# A nanobody against a Mucilaginibacter antibiotic biosynthesis monooxygenase

Target, the antibiotic biosynthesis monooxygenase from Mucilaginibacter: MKHSIIQYTVKEGRANENEGLIRDMFAQLQVEKPTGIEYVVYKTGDSSFMHMIAFDSDDANNQFTEMPAFNAFRAALKERIETPPERTDVSQVGNYKRGE

Starting nanobody, numbered sequentially along the chain: QVQLQESGGGLVAAGGSLRLSCAASGNTFGIALMGWYRQAPGKERELVASILSTGYTKYADSVKGRFTISRDNAKNTVYLAMASLKPEDTAVYYCAAIQVLIGRSPYEKMTVTEYWGQGTQVTVSS

Structure prediction before any mutation:
Amino acid sequence: MKHSIIQYTVKEGRANENEGLIRDMFAQLQVEKPTGIEYVVYKTGDSSFMHMIAFDSDDANNQFTEMPAFNAFRAALKERIETPPERTDVSQVGNYKRGE
Amino acid sequence: QVQLQESGGGLVAAGGSLRLSCAASGNTFGIALMGWYRQAPGKERELVASILSTGYTKYADSVKGRFTISRDNAKNTVYLAMASLKPEDTAVYYCAAIQVLIGRSPYEKMTVTEYWGQGTQVTVSS
């Protein structure tokens, strides 16, 4: 899987809006249930977010980036952010989930 | 907990119109996606239309141009305007909502929960 970390801070008062757009993404994923995608979002401060996303193929990447919820999230992101998004491509060293 | 209540189903002649409503009540914060599914006798349940909190919509090919989904976020209500109804639209129509709650503390996990209404019958006579 190809893993990326994306970090950014949104402008004061825009965190609830940003979370709503993120909720739409997870709701759409719940309905469409695409395979080959790992996605988690952390709130790292009152207005700061970290997205961890991984794709096992270009097709999985395309399914995610073609989602209307992702396009809605991206469309006004520059207007919402206080700091430019920082993307880091990473390698997974380990992963553990309880009960696995 | 979220409860979904459908209304507006019934019997209508082919070419006619109906408007379905579905109101969400209870712990409604975080309802991100609302939609309509249908199940005809002997068939699997299928998506009819869905709408995101931003107003972005998706339709099944079989209903494009005839059905319109809309939502009122303040009332937590989703609507399906059905026009040019055909006998093949006969089904039980189910309201669905996807609630996403983002964890607010270090040990609190995000949850994604599907809610379903009890369904409302739509019958289109030829």

Nothing here was measured; all structures and effects on binding are computational predictions.

## Around target R23 and A27

Round 1 tried V100E+E114Y in CDR3. Binder V100 lay against target R23 and A27, while binder E114 hydrogen-bonded to target Q30 and formed a salt bridge with K33. The variant was predicted to engage the target far less tightly than the baseline, the starting design, and was dropped. It could not be placed reliably. Putting a charge on a nonpolar contact and removing a salt bridge could each have hurt.

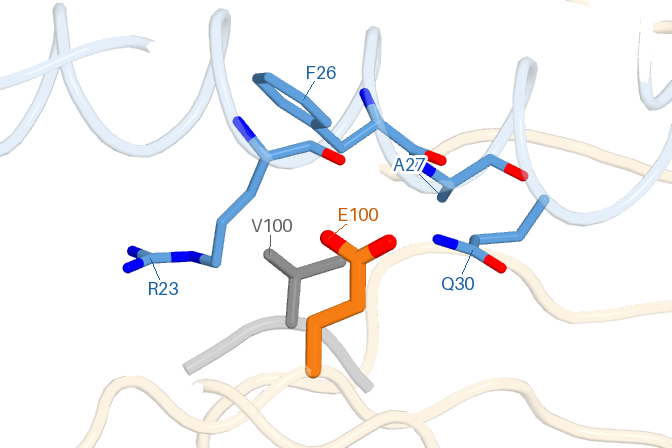
V100E beside target R23, F26, A27 and Q30, with the old side chain gray, the new one orange and target residues blue. These views use one predicted model apiece and draw its polar contacts as dashes; the text goes by what most predictions agree on, which may be fewer bonds.

Round 2 paired L52I, where the CDR2 leucine touched target D24 and A69, with V100T. In summary, it was a large predicted setback. No dependable complex emerged. Both mutations roughly preserve size, so the altered branching or the added hydroxyl may have mattered.

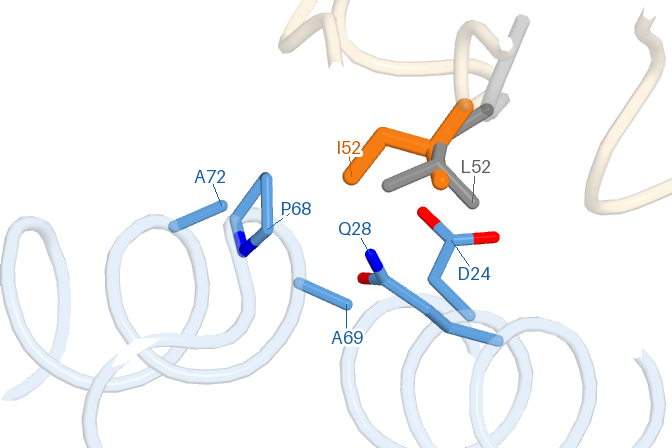
L52I among target D24, Q28, P68, A69 and A72.

Round 3 made A32K+V112H. Binder A32, in CDR1, sat against target R23 and D24, and binder V112 against target Q30. Together the mutations sharply lowered predicted affinity. The binding geometry became uncertain. A lysine might seem to suit D24, but it would also bring bulk and positive charge next to R23; the histidine's share was unknown.

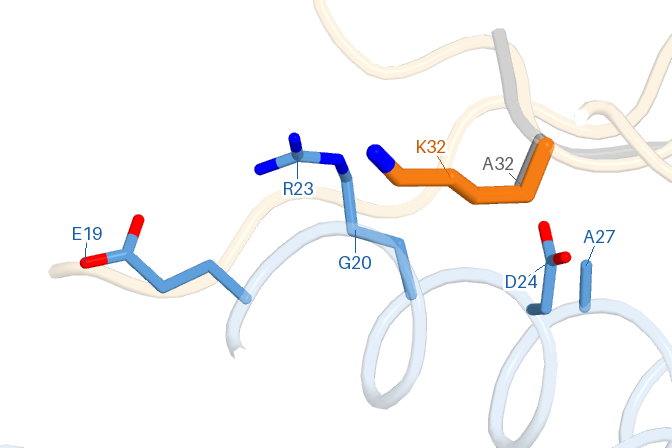
A32K, laid onto the earlier design's pose, near target E19, G20, R23, D24 and A27.

Round 4 tested F29L alone, replacing a CDR1 ring that rested on target R23. This binder was expected to bind less avidly than the baseline and was set aside. Its position on the target was unresolved, but a flat ring may lie along an arginine better than leucine does.

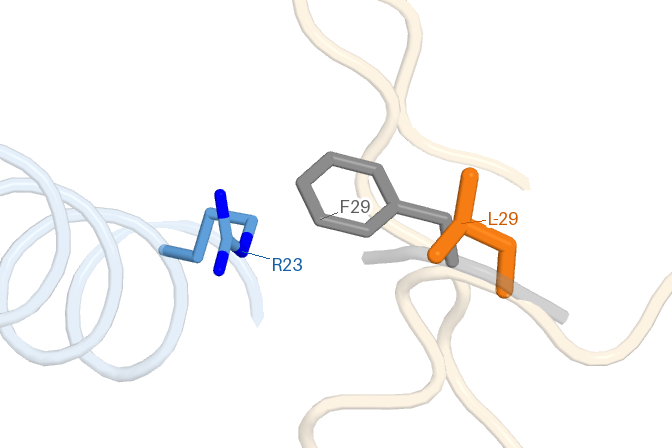
F29L next to target R23.

Round 5 combined V100D, at the contact with target R23 and A27, with M110F, where the binder's methionine met target F26. As far as predicted binding went, the pair was severely detrimental. There was no trustworthy complex to inspect. Aspartate may have suited position 100 as poorly as glutamate, though a rigid ring in place of flexible methionine could also have interfered.

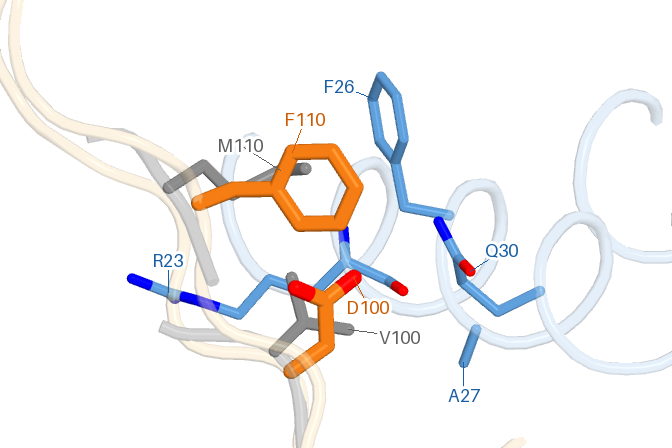
V100D and M110F with target R23, F26, A27 and Q30.

Round 6 changed only the binder alanine beside target R23 and D24, with A32N. This was highly unfavorable for predicted binding, and the starting design remained the baseline. The model found no convincing arrangement. Since even a modest, uncharged side chain had this effect, there was probably very little room here.

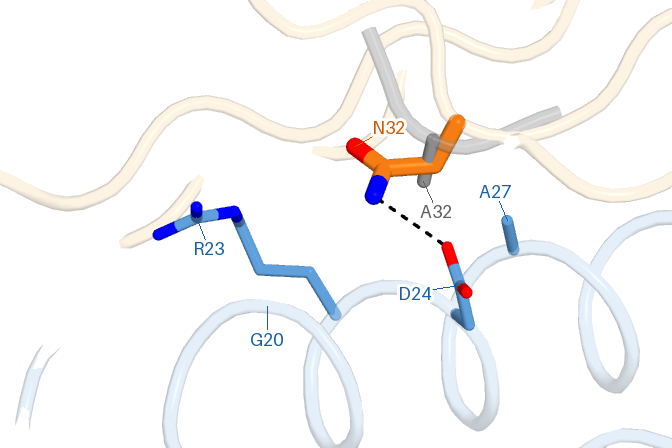
A32N near target G20, R23, D24 and A27.

## CDR2 and CDR3 along the target helices

Round 7 introduced F29Y+T54F+I98L. Binder F29 touched target R23, binder T54 only grazed target L21, D24 and A72, and binder I98 contacted target A27, Q30 and V31. The variant was predicted to engage the target about as tightly as the baseline and was not adopted. Y29 kept the contact with target R23 and added a hydrogen bond to it. F54 lay against target D24, A69 and A72, with a backbone hydrogen bond to D24. However, L98 drew back from the target, and binder E114 lost its hydrogen bond to target Q30, so gains and losses may have cancelled.

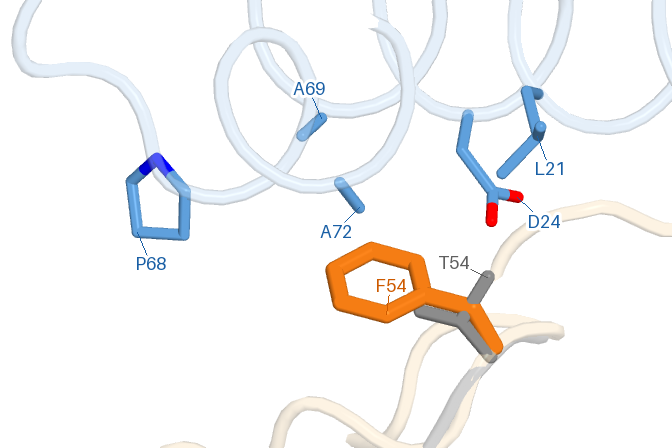
T54F among target L21, D24, P68, A69 and A72.

Round 8 tried V100W by itself, at the binder valine facing target R23 and A27. It amounted to a major predicted setback. No reliable placement was found. Tryptophan is hydrophobic too, so the likely problem was fitting its bulk against the helix.

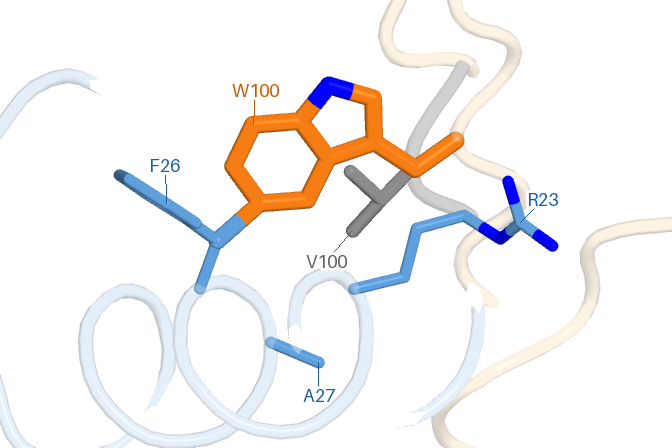
V100W beside target R23, F26 and A27.

Round 9 made Y56S+V112I, where the binder's tyrosine leaned on target P68 and its valine on target Q30. The pair raised predicted affinity and became the new baseline. S56 only brushed target P68, while I112 kept the contact with target Q30. These contacts did not explain the gain, and neither mutation was tested alone, but the tyrosine ring was evidently dispensable.

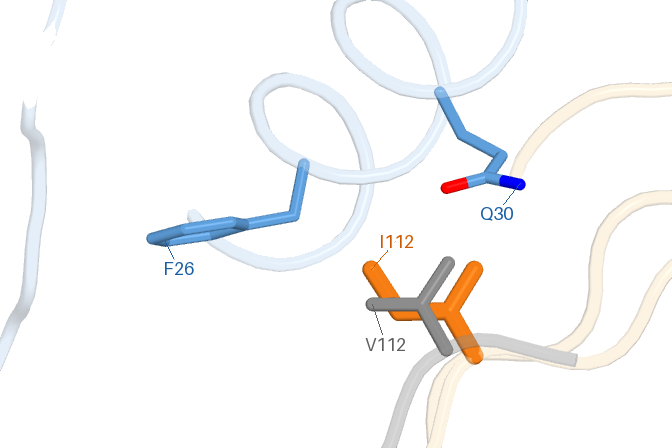
V112I with target F26 and Q30.

Round 10 brought G30W+S53E+V100Y. Binder G30 was marginally in touch with target R23, binder S53 hydrogen-bonded to target D24 through both backbone and side chain, and binder V100 met target R23 and A27. This binder was expected to bind far less avidly than the baseline and was discarded. Its orientation was undetermined. Two large rings could have crowded the helix, and glutamate would have put a negative charge beside target D24.

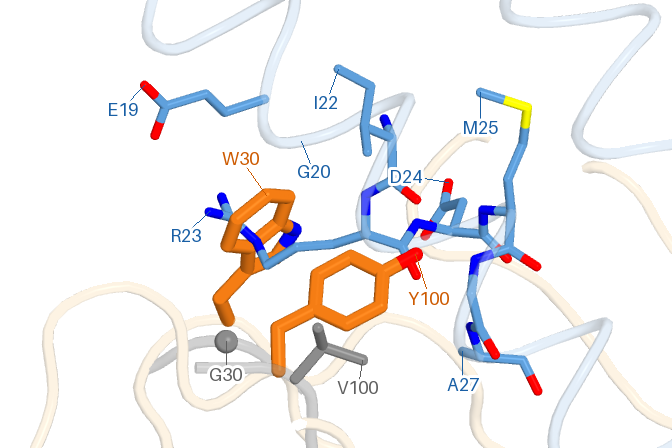
V100Y and G30W, laid onto the earlier design's pose, along target residues E19 to A27, including R23 and D24.

## The E19 end of the site and the P68 helix

Round 11 tested I102F, at a CDR3 isoleucine that touched target E19 in the baseline. For predicted binding it was strongly beneficial, and it was carried forward. F102 kept that contact and also reached target I22 and R23. The ring probably covered more nonpolar surface, including the aliphatic stems of the two charged residues. As a lone mutation, it could be credited with the gain.

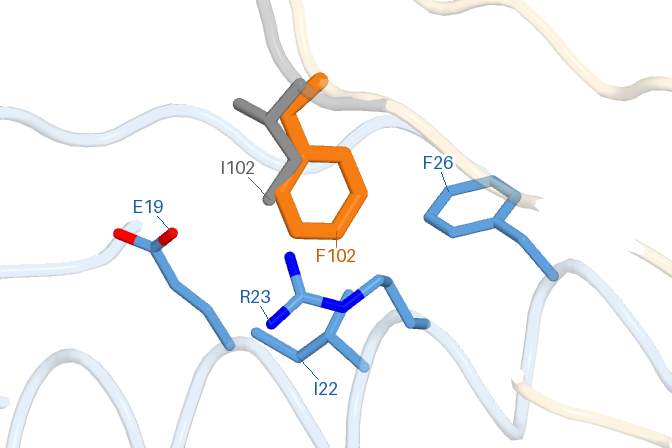
I102F against target E19, I22, R23 and F26.

Round 12 tried F29A+G30A+S56L. Binder F29 rested on target R23, which binder G30 only skimmed, and binder S56 lightly touched target P68 and A72. The combination was unfavorable for predicted binding and was not kept. A30 now met target R23 and L56 met P68 and A72, but A29 had no persistent contact. Losing the ring may have outweighed those additions, which would agree with F29L.

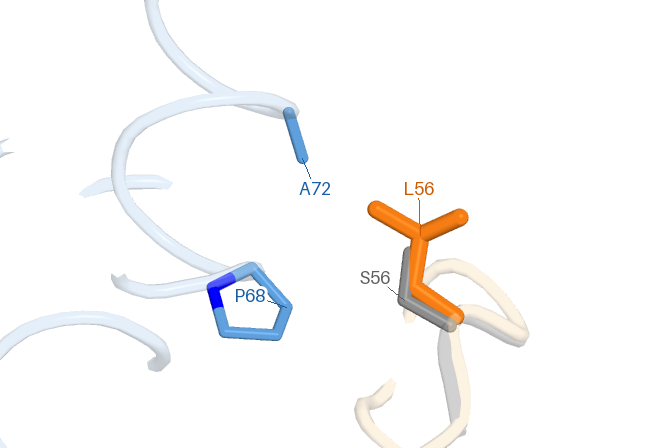
S56L beside target P68 and A72.

Round 13 made T54S+V100I+F102I. Binder T54 grazed target L21, D24 and A72; binder V100 by now contacted target R23, F26 and A27; and binder F102 covered target E19, I22 and R23. The variant was predicted to engage the target much less tightly than the baseline, which stood. S54 and I100 made backbone hydrogen bonds to target D24 and R23 respectively, and I100 retained the valine's contacts, but I102 reached only target E19. Binder A32, L52 and I112 also lost touch with target D24, P68 and F26 respectively. Undoing round 11 probably explained much of the loss, though the extra carbon at 100 may have contributed.

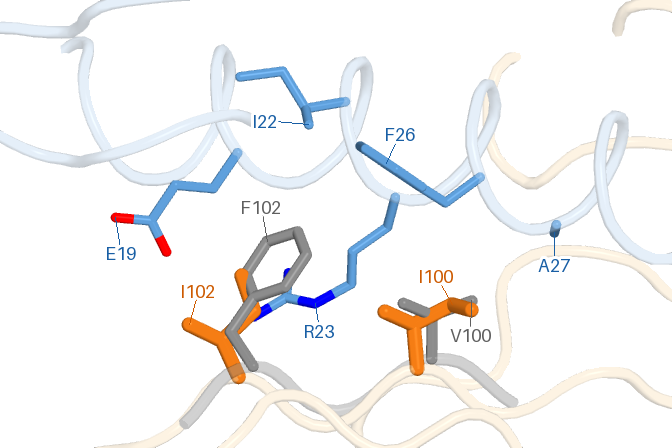
V100I and F102I with target E19, I22, R23, F26 and A27.

Round 14 tested S56P, at the binder serine just within reach of target P68 and A72. The predicted result was an essentially neutral change, and serine stayed. P56 settled against target P68, and binder T54 gained contact with target L21 and hydrogen bonds to D24, while binder L33 parted from target A27. Proline may have rearranged CDR2 without any net benefit.

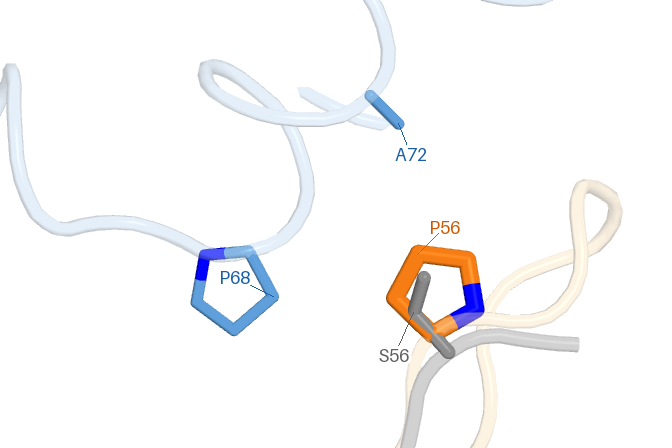
S56P near target P68 and A72.

## Target D24 and its neighbors

Round 15 paired A32S+I112F. The binder's alanine sat against target R23 and D24, and its isoleucine against target F26 and Q30. The mutations lowered predicted affinity and were dropped. S32 still touched target R23 and hydrogen-bonded to D24, but F112 kept only target Q30. Binder L33 lost target A27, binder I98 lost target Q30, and binder E114 lost its hydrogen bond to Q30. Either larger side chain might have eased the binder off the helix, costing more than the new bond returned.

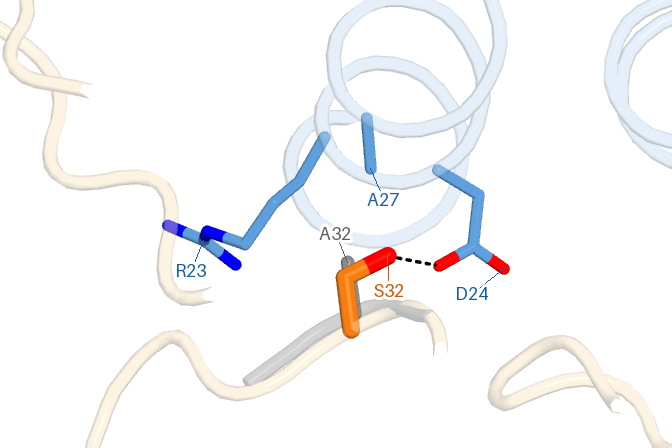
A32S beside target R23, D24 and A27.

Round 16 combined T54S+I98V+F102L. Binder T54 was loosely near target L21, D24 and A72, binder I98 contacted target A27, Q30 and V31, and binder F102 spanned target E19, I22 and R23. This binder was expected to bind more avidly than the baseline and replaced it. S54 made a backbone hydrogen bond to target D24, V98 retained only target A27, and L102 held target E19 and R23. Smaller side chains may have let the loops seat better, but the reduced packing offered no clear explanation. No single mutation could be credited, and T54S had also been part of the loss in round 13.

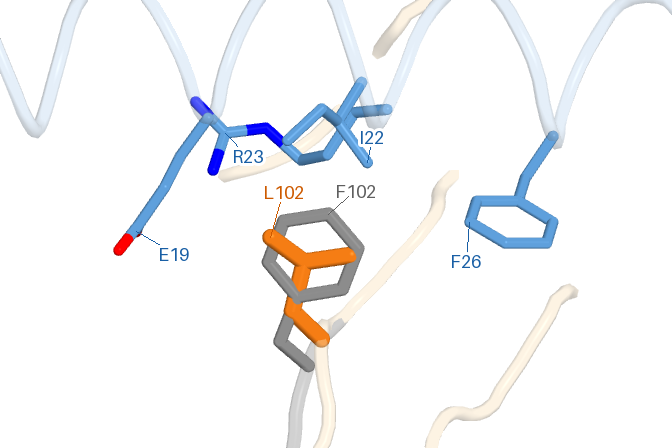
F102L against target E19, I22, R23 and F26.

Round 17 tried S54D+S56N+L102W. Binder S54 had its backbone hydrogen bond to target D24, binder S56 now rested on target P68, and binder L102 met target E19 and R23. Where predicted binding was concerned, the set was highly detrimental, and it was rejected. W102 hydrogen-bonded to target E19 and contacted I22, R23 and F26, and binder V100 gained a backbone hydrogen bond to target R23. But D54 put like charge next to target D24, and N56 only brushed target P68 and A72. Binder S53 lost its backbone bond to target D24, binder L52 its contact with target P68, and binder R104 its salt bridge with target E19. Repulsion at D24 was a plausible cause, although the tryptophan may also have displaced CDR3.

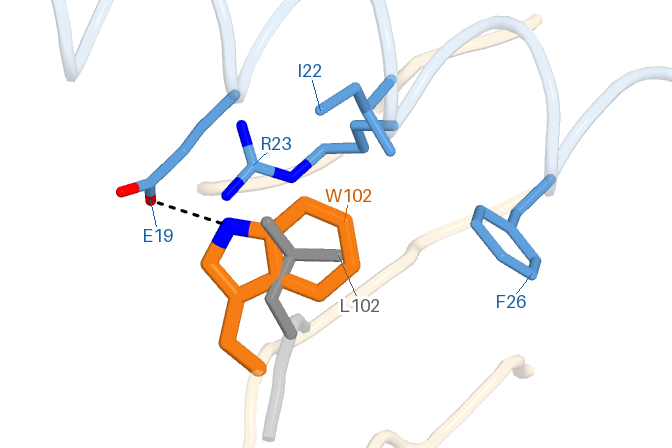
L102W with target E19, I22, R23 and F26.

## The interface as a whole

The best design came from round 16 and differed from the start by T54S+Y56S+I98V+I102L+V112I. It was predicted to bind far better, with a confidently modelled interface.

Final nanobody: QVQLQESGGGLVAAGGSLRLSCAASGNTFGIALMGWYRQAPGKERELVASILSSGSTKYADSVKGRFTISRDNAKNTVYLAMASLKPEDTAVYYCAAVQVLLGRSPYEKMTITEYWGQGTQVTVSS

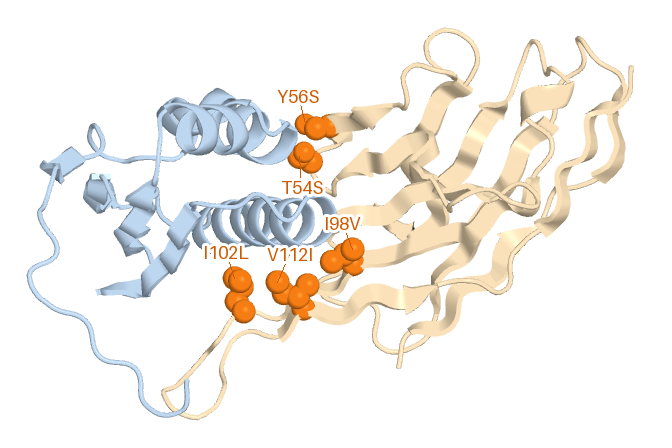
The final complex, with the target pale blue, the binder pale orange and side chains that differ from the start as orange spheres.

The predictions favored small, close-fitting residues along the target helix bearing R23, D24 and A27, notably binder A32 and V100. Every variant that replaced either did worse, although only A32N and V100W were tested alone. Target D24 was served by hydrogen bonds from binder S53 and S54, with L52 bridging to target P68 and A69. Binder position 56 needed no large side chain.

Toward target E19 and R23, the predictions favored a hydrophobic residue at binder 102: phenylalanine clearly outdid isoleucine, and leucine served in the best combination. An aromatic ring also seemed preferable at binder 29, although it was not among the final contacts. Binder L33, V98, M110 and I112 supplied nonpolar contact across target F26, A27, Q30 and V31, while binder K58, R104 and E114 paired with target E32, E19 and K33 respectively.

The predictions argued against bulk or charge at binder 32 and 100, against acidic residues facing target D24, and against trading existing contacts for an extra hydrogen bond.